Mutations in a minibinder against oxalate decarboxylase OxdC

A phenylalanine on a loop of the target, oxalate decarboxylase OxdC, lends its aromatic ring to a site where nonpolar strand residues lie among charged side chains. The binder is a helical protein of 64 residues. All structures and binding effects described here come from computation, and none is measured.

Target sequence: MKIDFDRIREAHLEGFKGGNGKLDTRNFVDDKVKIMYSTLRPGASSGLHTHEGNCEIVYVISGEATFHYDDEVEVVRIGQVHYCPEGHSHYMENLTDHDLVYLAIVPEHH

Starting binder: GKSYEERMAIALDDLPFLVVVARMMDFDRAEARRQARVIIRDYMSPEDEPGLMRLFDARIKDLQ

The binder meets the target through its first two helices and the loop between them. Each mutant is made from, and compared with, the best design so far, called the template.

Mutant 1. P16E replaces a proline in the binder's first helix that has no lasting contact with the target. The mutation makes for a better predicted binder. The glutamate makes no lasting contact either, so the interface does not explain the gain, although removing a proline may steady the helix. P16E is carried forward.

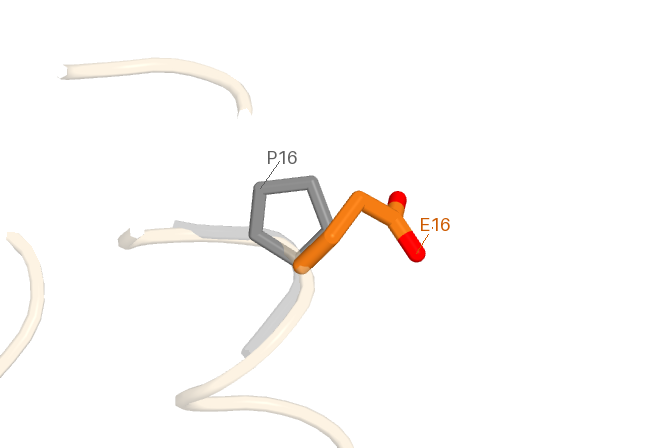
Binder mutation P16E, with the old side chain in gray and the new in orange; target residues, blue in the close-ups, are too distant to appear. Only one of the repeated predictions is pictured each time, with dashes for its possible hydrogen bonds; the text goes by what most predictions agree on, which may be fewer bonds.

Mutant 2. F17L and D26V are made together. Binder F17, in the first helix, rests against target R9, E10 and A11, and loop residue D26 forms a salt bridge with target K34. Under these mutations, predicted affinity moves sharply downward. No reliable binding mode emerges. The loss of the ring, the charge pair or both could be responsible.

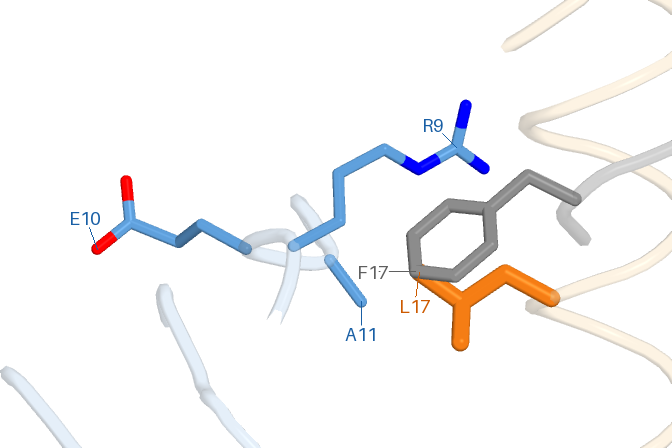
Binder F17L with target R9, E10 and A11.

Mutant 3. V21A is paired with Q35K. Binder V21, in the first helix, contacts target A11, while Q35, in the second, lies against target L13 and hydrogen-bonds to the backbone of E14. The computed result for binding is a large loss relative to the template. The binder cannot be placed with confidence. Alanine may leave a gap and lysine may not reproduce the amide's hydrogen bond, but these effects cannot be separated.

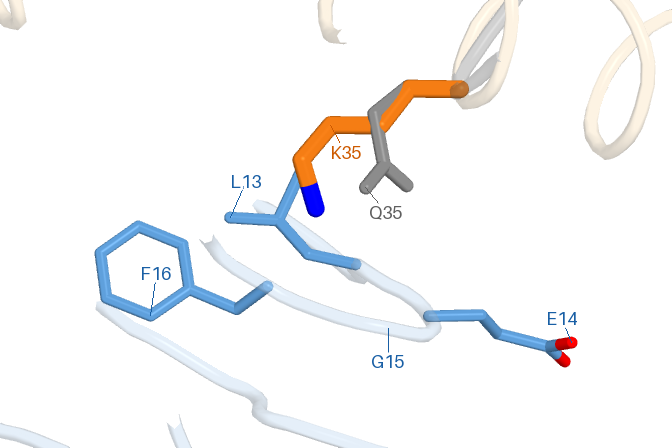
Binder Q35K, overlaid on the template's pose, with target L13, E14, G15 and F16.

Mutant 4. R29K alters a residue of the binder's second helix that has no persistent target contact. Predicted affinity afterward is essentially unchanged. Lysine also stays clear of the target and preserves the charge, which probably explains the tolerance. The template keeps R29.

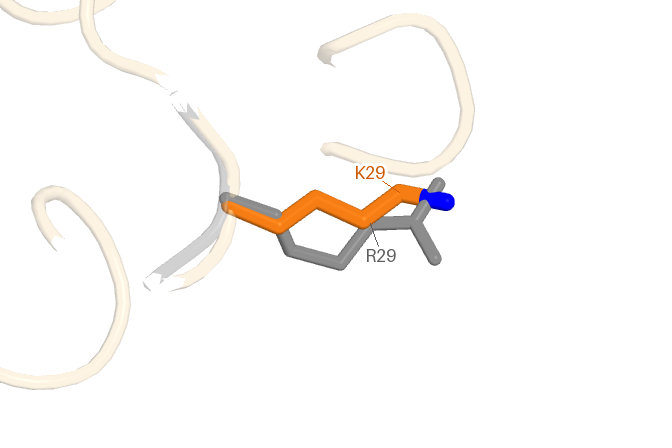
Binder R29K, with no target residue near enough to be drawn.

Mutant 5. R34F replaces an arginine in the binder's second helix that hydrogen-bonds to the backbone of target G15. This makes for a binder of about the same predicted strength. The ring only grazes target E14 and G15, and binder M24 gains a contact with target F28. The hydrogen bond appears dispensable, and the mutation is not retained.

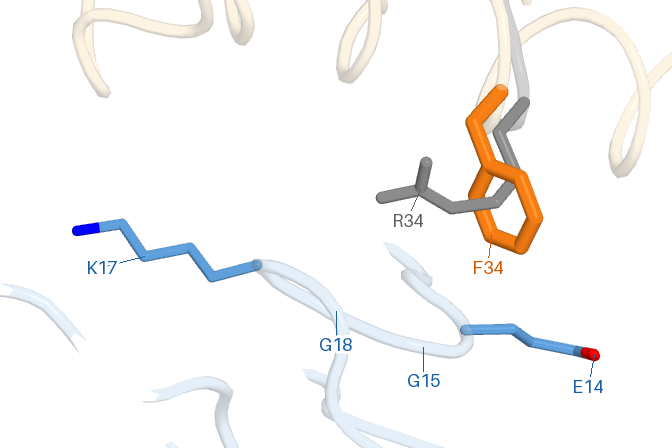
Binder R34F with target E14, G15, K17 and G18.

Mutant 6. F17D puts a small acid in place of the binder ring that lies on target R9, E10 and A11. Under this mutation, modelled affinity falls steeply. The complex has no dependable arrangement. Aspartate could in principle pair with target R9, but it probably offers too little nonpolar surface and may be repelled by E10.

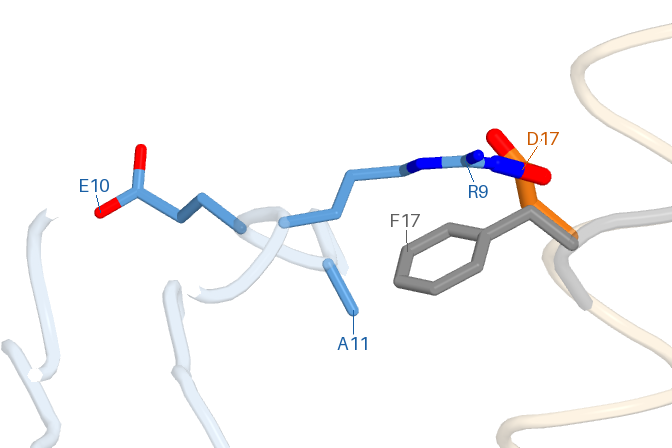
Binder F17D with target R9, E10 and A11.

Mutant 7. F17R places a long, basic side chain at the same binder position, over target R9, E10 and A11. The predicted result is binding far weaker than the template's. Again the binder's placement is uncertain. Since neither charge serves, this patch probably favors a flat, nonpolar face that can cover alanine and the aliphatic stems of its charged neighbors.

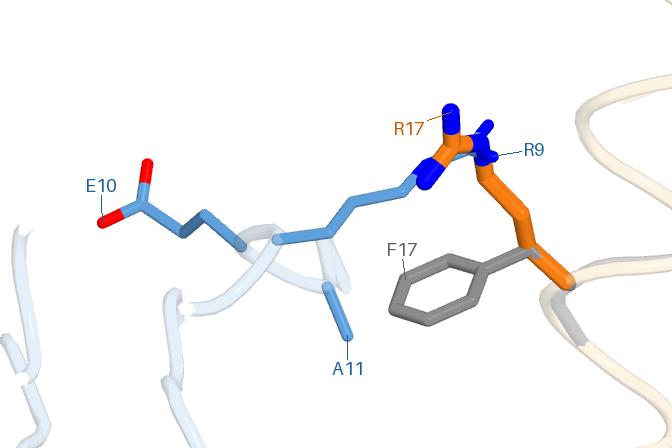
Binder F17R, overlaid on the template's pose, with target R9, E10 and A11.

Mutant 8. F27W enlarges the binder loop residue that sits against target L13 and F16. Expected affinity after this mutation is reduced. Tryptophan keeps both partners, but binder M25 leaves target L13, F16 and T25 for K34 and M36. The larger ring seems to crowd its neighbor out of their shared hydrophobic patch.

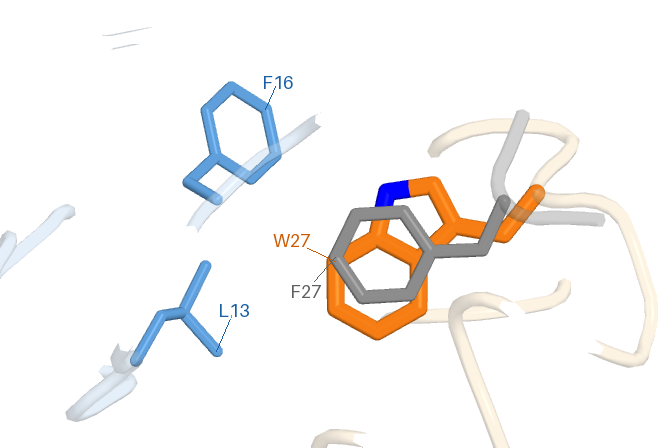
Binder F27W with target L13 and F16.

Mutant 9. F27T substitutes a small, polar residue for the same binder ring on target L13 and F16. Against the target, it makes for a much worse predicted binder. No convincing complex is obtained. Threonine is probably too short to cover the patch, which together with the tryptophan result suggests that size matters in both directions.

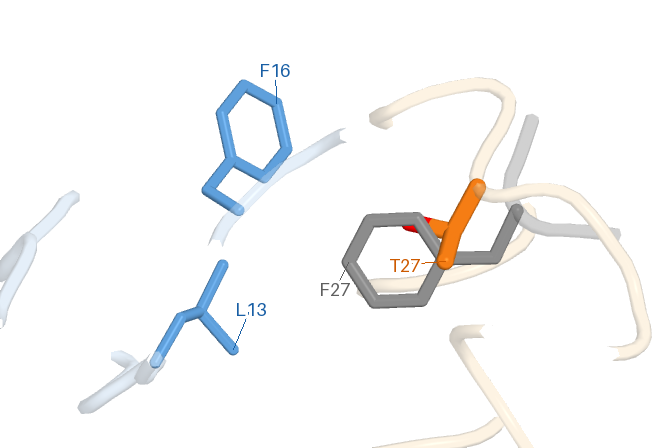
Binder F27T with target L13 and F16.

Mutant 10. E31I removes a glutamate in the binder's second helix that hydrogen-bonds to the backbone of target K17. Under E31I, computed affinity moves downward. Isoleucine merely brushes that lysine. Its side chain cannot accept a hydrogen bond, which is the likely cost.

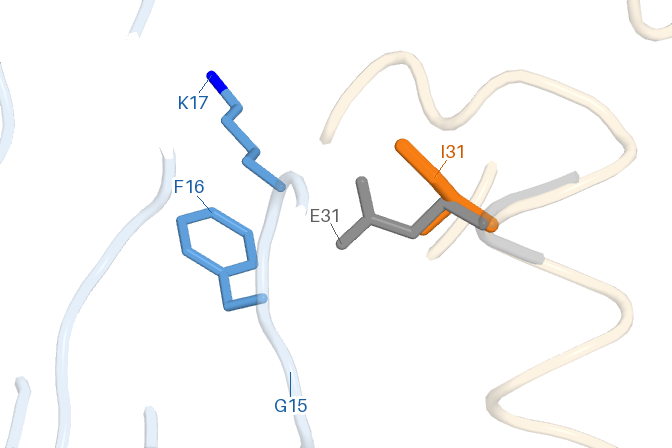
Binder E31I with target G15, F16 and K17.

Mutant 11. M24D changes a methionine late in the binder's first helix that lies against target N27 and V29. The result for modelled binding is a gain over the template. Aspartate keeps the contact with V29 and gives up the one with N27, so the contacts offer no clear reason. The position may simply suit a polar residue. M24D joins P16E in the template.

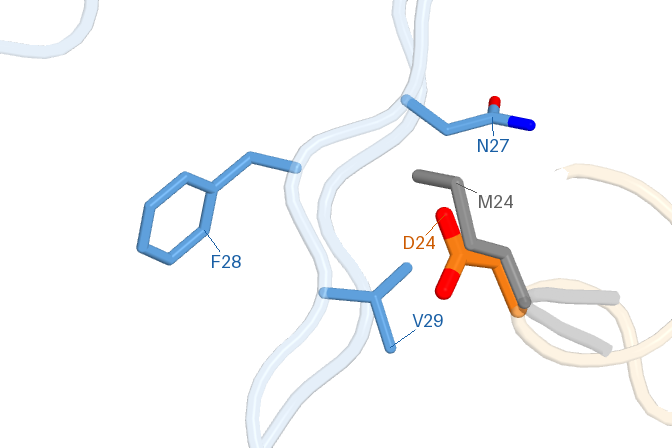
Binder M24D with target N27, F28 and V29.

Mutant 12. F27V is combined with Q35K. Binder F27 covers target L13 and F16, and binder Q35 touches L13 and hydrogen-bonds to the backbone of target E14. Predicted affinity after these mutations is greatly reduced. The binder settles into no trustworthy position. Shrinking residue 27 could suffice, as F27T suggests, so the role of Q35K remains unresolved.

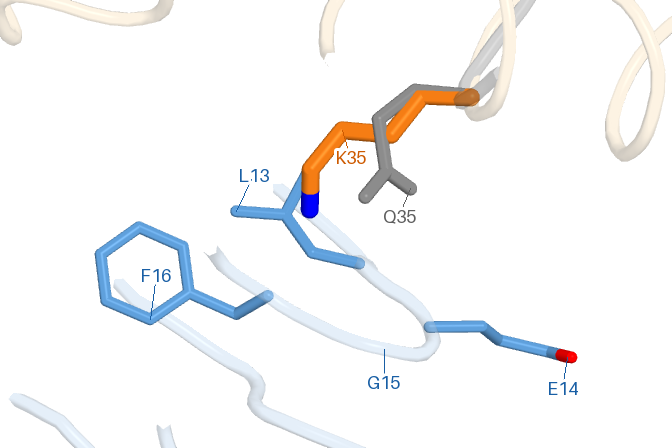
Binder Q35K, overlaid on the template's pose, with target L13, E14, G15 and F16.

Mutant 13. D13W replaces an aspartate in the binder's first helix that forms a salt bridge with target R9. It makes for a far weaker binder in the prediction. No well-defined complex results. Although binder D14 is still available to pair with R9, it apparently cannot compensate for the lost charge, the added bulk or both.

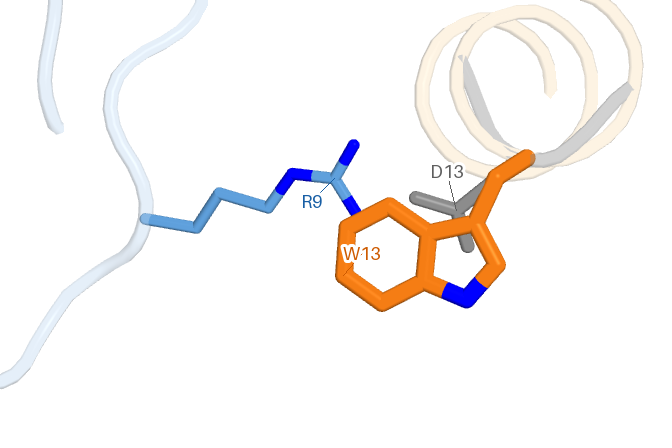
Binder D13W, overlaid on the template's pose, with target R9.

Mutant 14. R34V shortens a binder arginine that, in the current template, only skims target G15, K17 and G18. Under R34V, predicted affinity hardly moves. Valine makes a glancing contact with target E14. With arginine, phenylalanine and valine faring alike, the position appears peripheral. The template keeps R34.

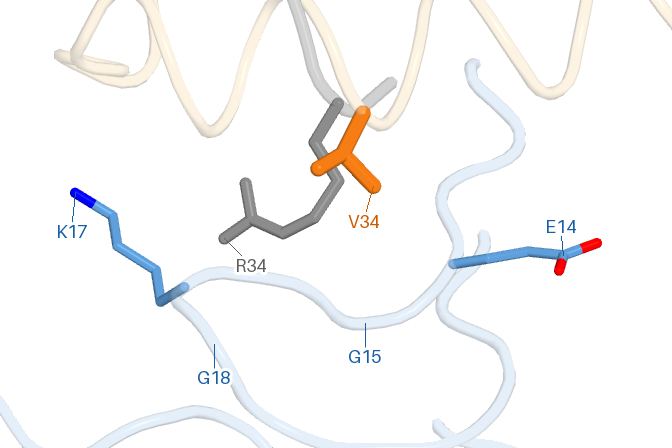
Binder R34V with target E14, G15, K17 and G18.

Mutant 15. M25S truncates the methionine at the end of the binder's first helix, which reaches target L13, F16, T25 and N27. The computed result is a large loss of binding relative to the template. The binding mode becomes uncertain. Serine presumably leaves empty the space that the long, flexible, nonpolar side chain fills, consistent with the loss seen when F27W displaces M25.

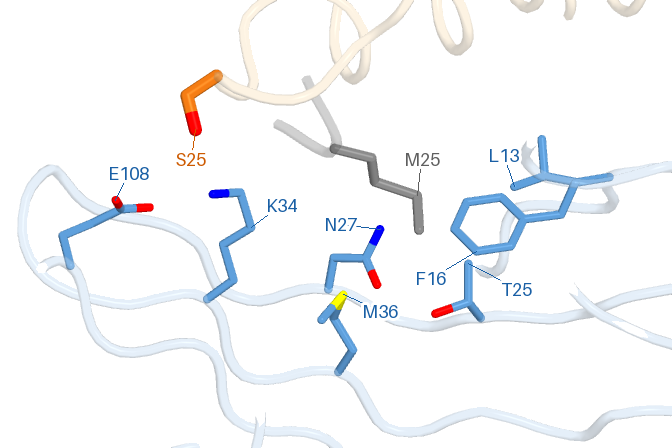
Binder M25S, overlaid on the template's pose, with target L13, F16, T25, N27, K34, M36 and E108.

Mutant 16. D24Q and P46E are made together. Binder D24 touches target V29, whereas P46, in the third helix, has no stable target contact. Predicted affinity after these mutations is improved. Glutamine keeps the V29 contact and adds a hydrogen bond to target N27, while E46 stays away from the interface. The new bond is a plausible cause, but P16E shows that replacing a proline outside the interface can also help, so neither mutation can be credited alone. Both are carried forward.

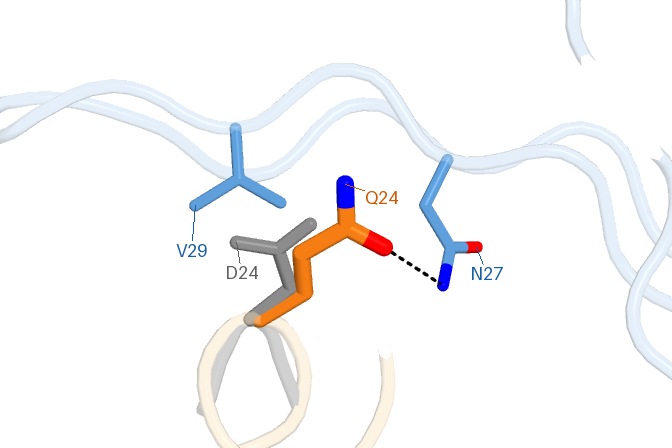
Binder D24Q with target N27 and V29.

Mutant 16 is the best design overall. It differs from the start by P16E, M24Q and P46E, has a confidently modelled interface and is predicted to bind far better.

Final binder: GKSYEERMAIALDDLEFLVVVARQMDFDRAEARRQARVIIRDYMSEEDEPGLMRLFDARIKDLQ

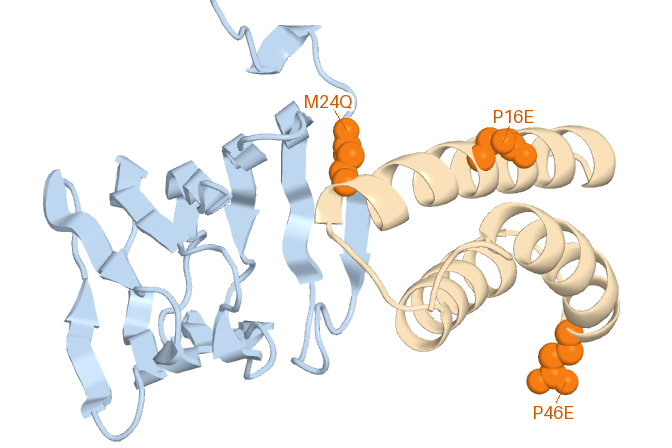
The final complex, with the target in pale blue, the binder in pale orange and side chains that differ from the start as orange spheres.

For this target, the predictions favor nonpolar side chains of matched size at the center of the interface. Binder M25 and F27 share target L13 and F16, and binder F17 covers target R9, E10 and A11. Small polar residues at 25 or 27, tryptophan at 27 and either charge at 17 all weaken predicted binding.

Around this center, the predictions favor an acid at binder position 13 for target R9, a hydrogen-bond acceptor at 31 for the backbone of target K17, and a polar residue at 24, with glutamine able to bond to target N27. Tryptophan at 13 and isoleucine at 31 are disfavored. Binder V21, D26 and Q35 are reasonable to keep, although they are changed only in pairs, and the contacts of binder D14 and V38 go untested. So do the like-charge approaches of binder D26 and D42 to target E108 and E14, respectively. Binder positions 29 and 34 tolerate the substitutions tried, and the best predictions come with glutamate in place of the helical prolines at 16 and 46, though only the first is tested alone.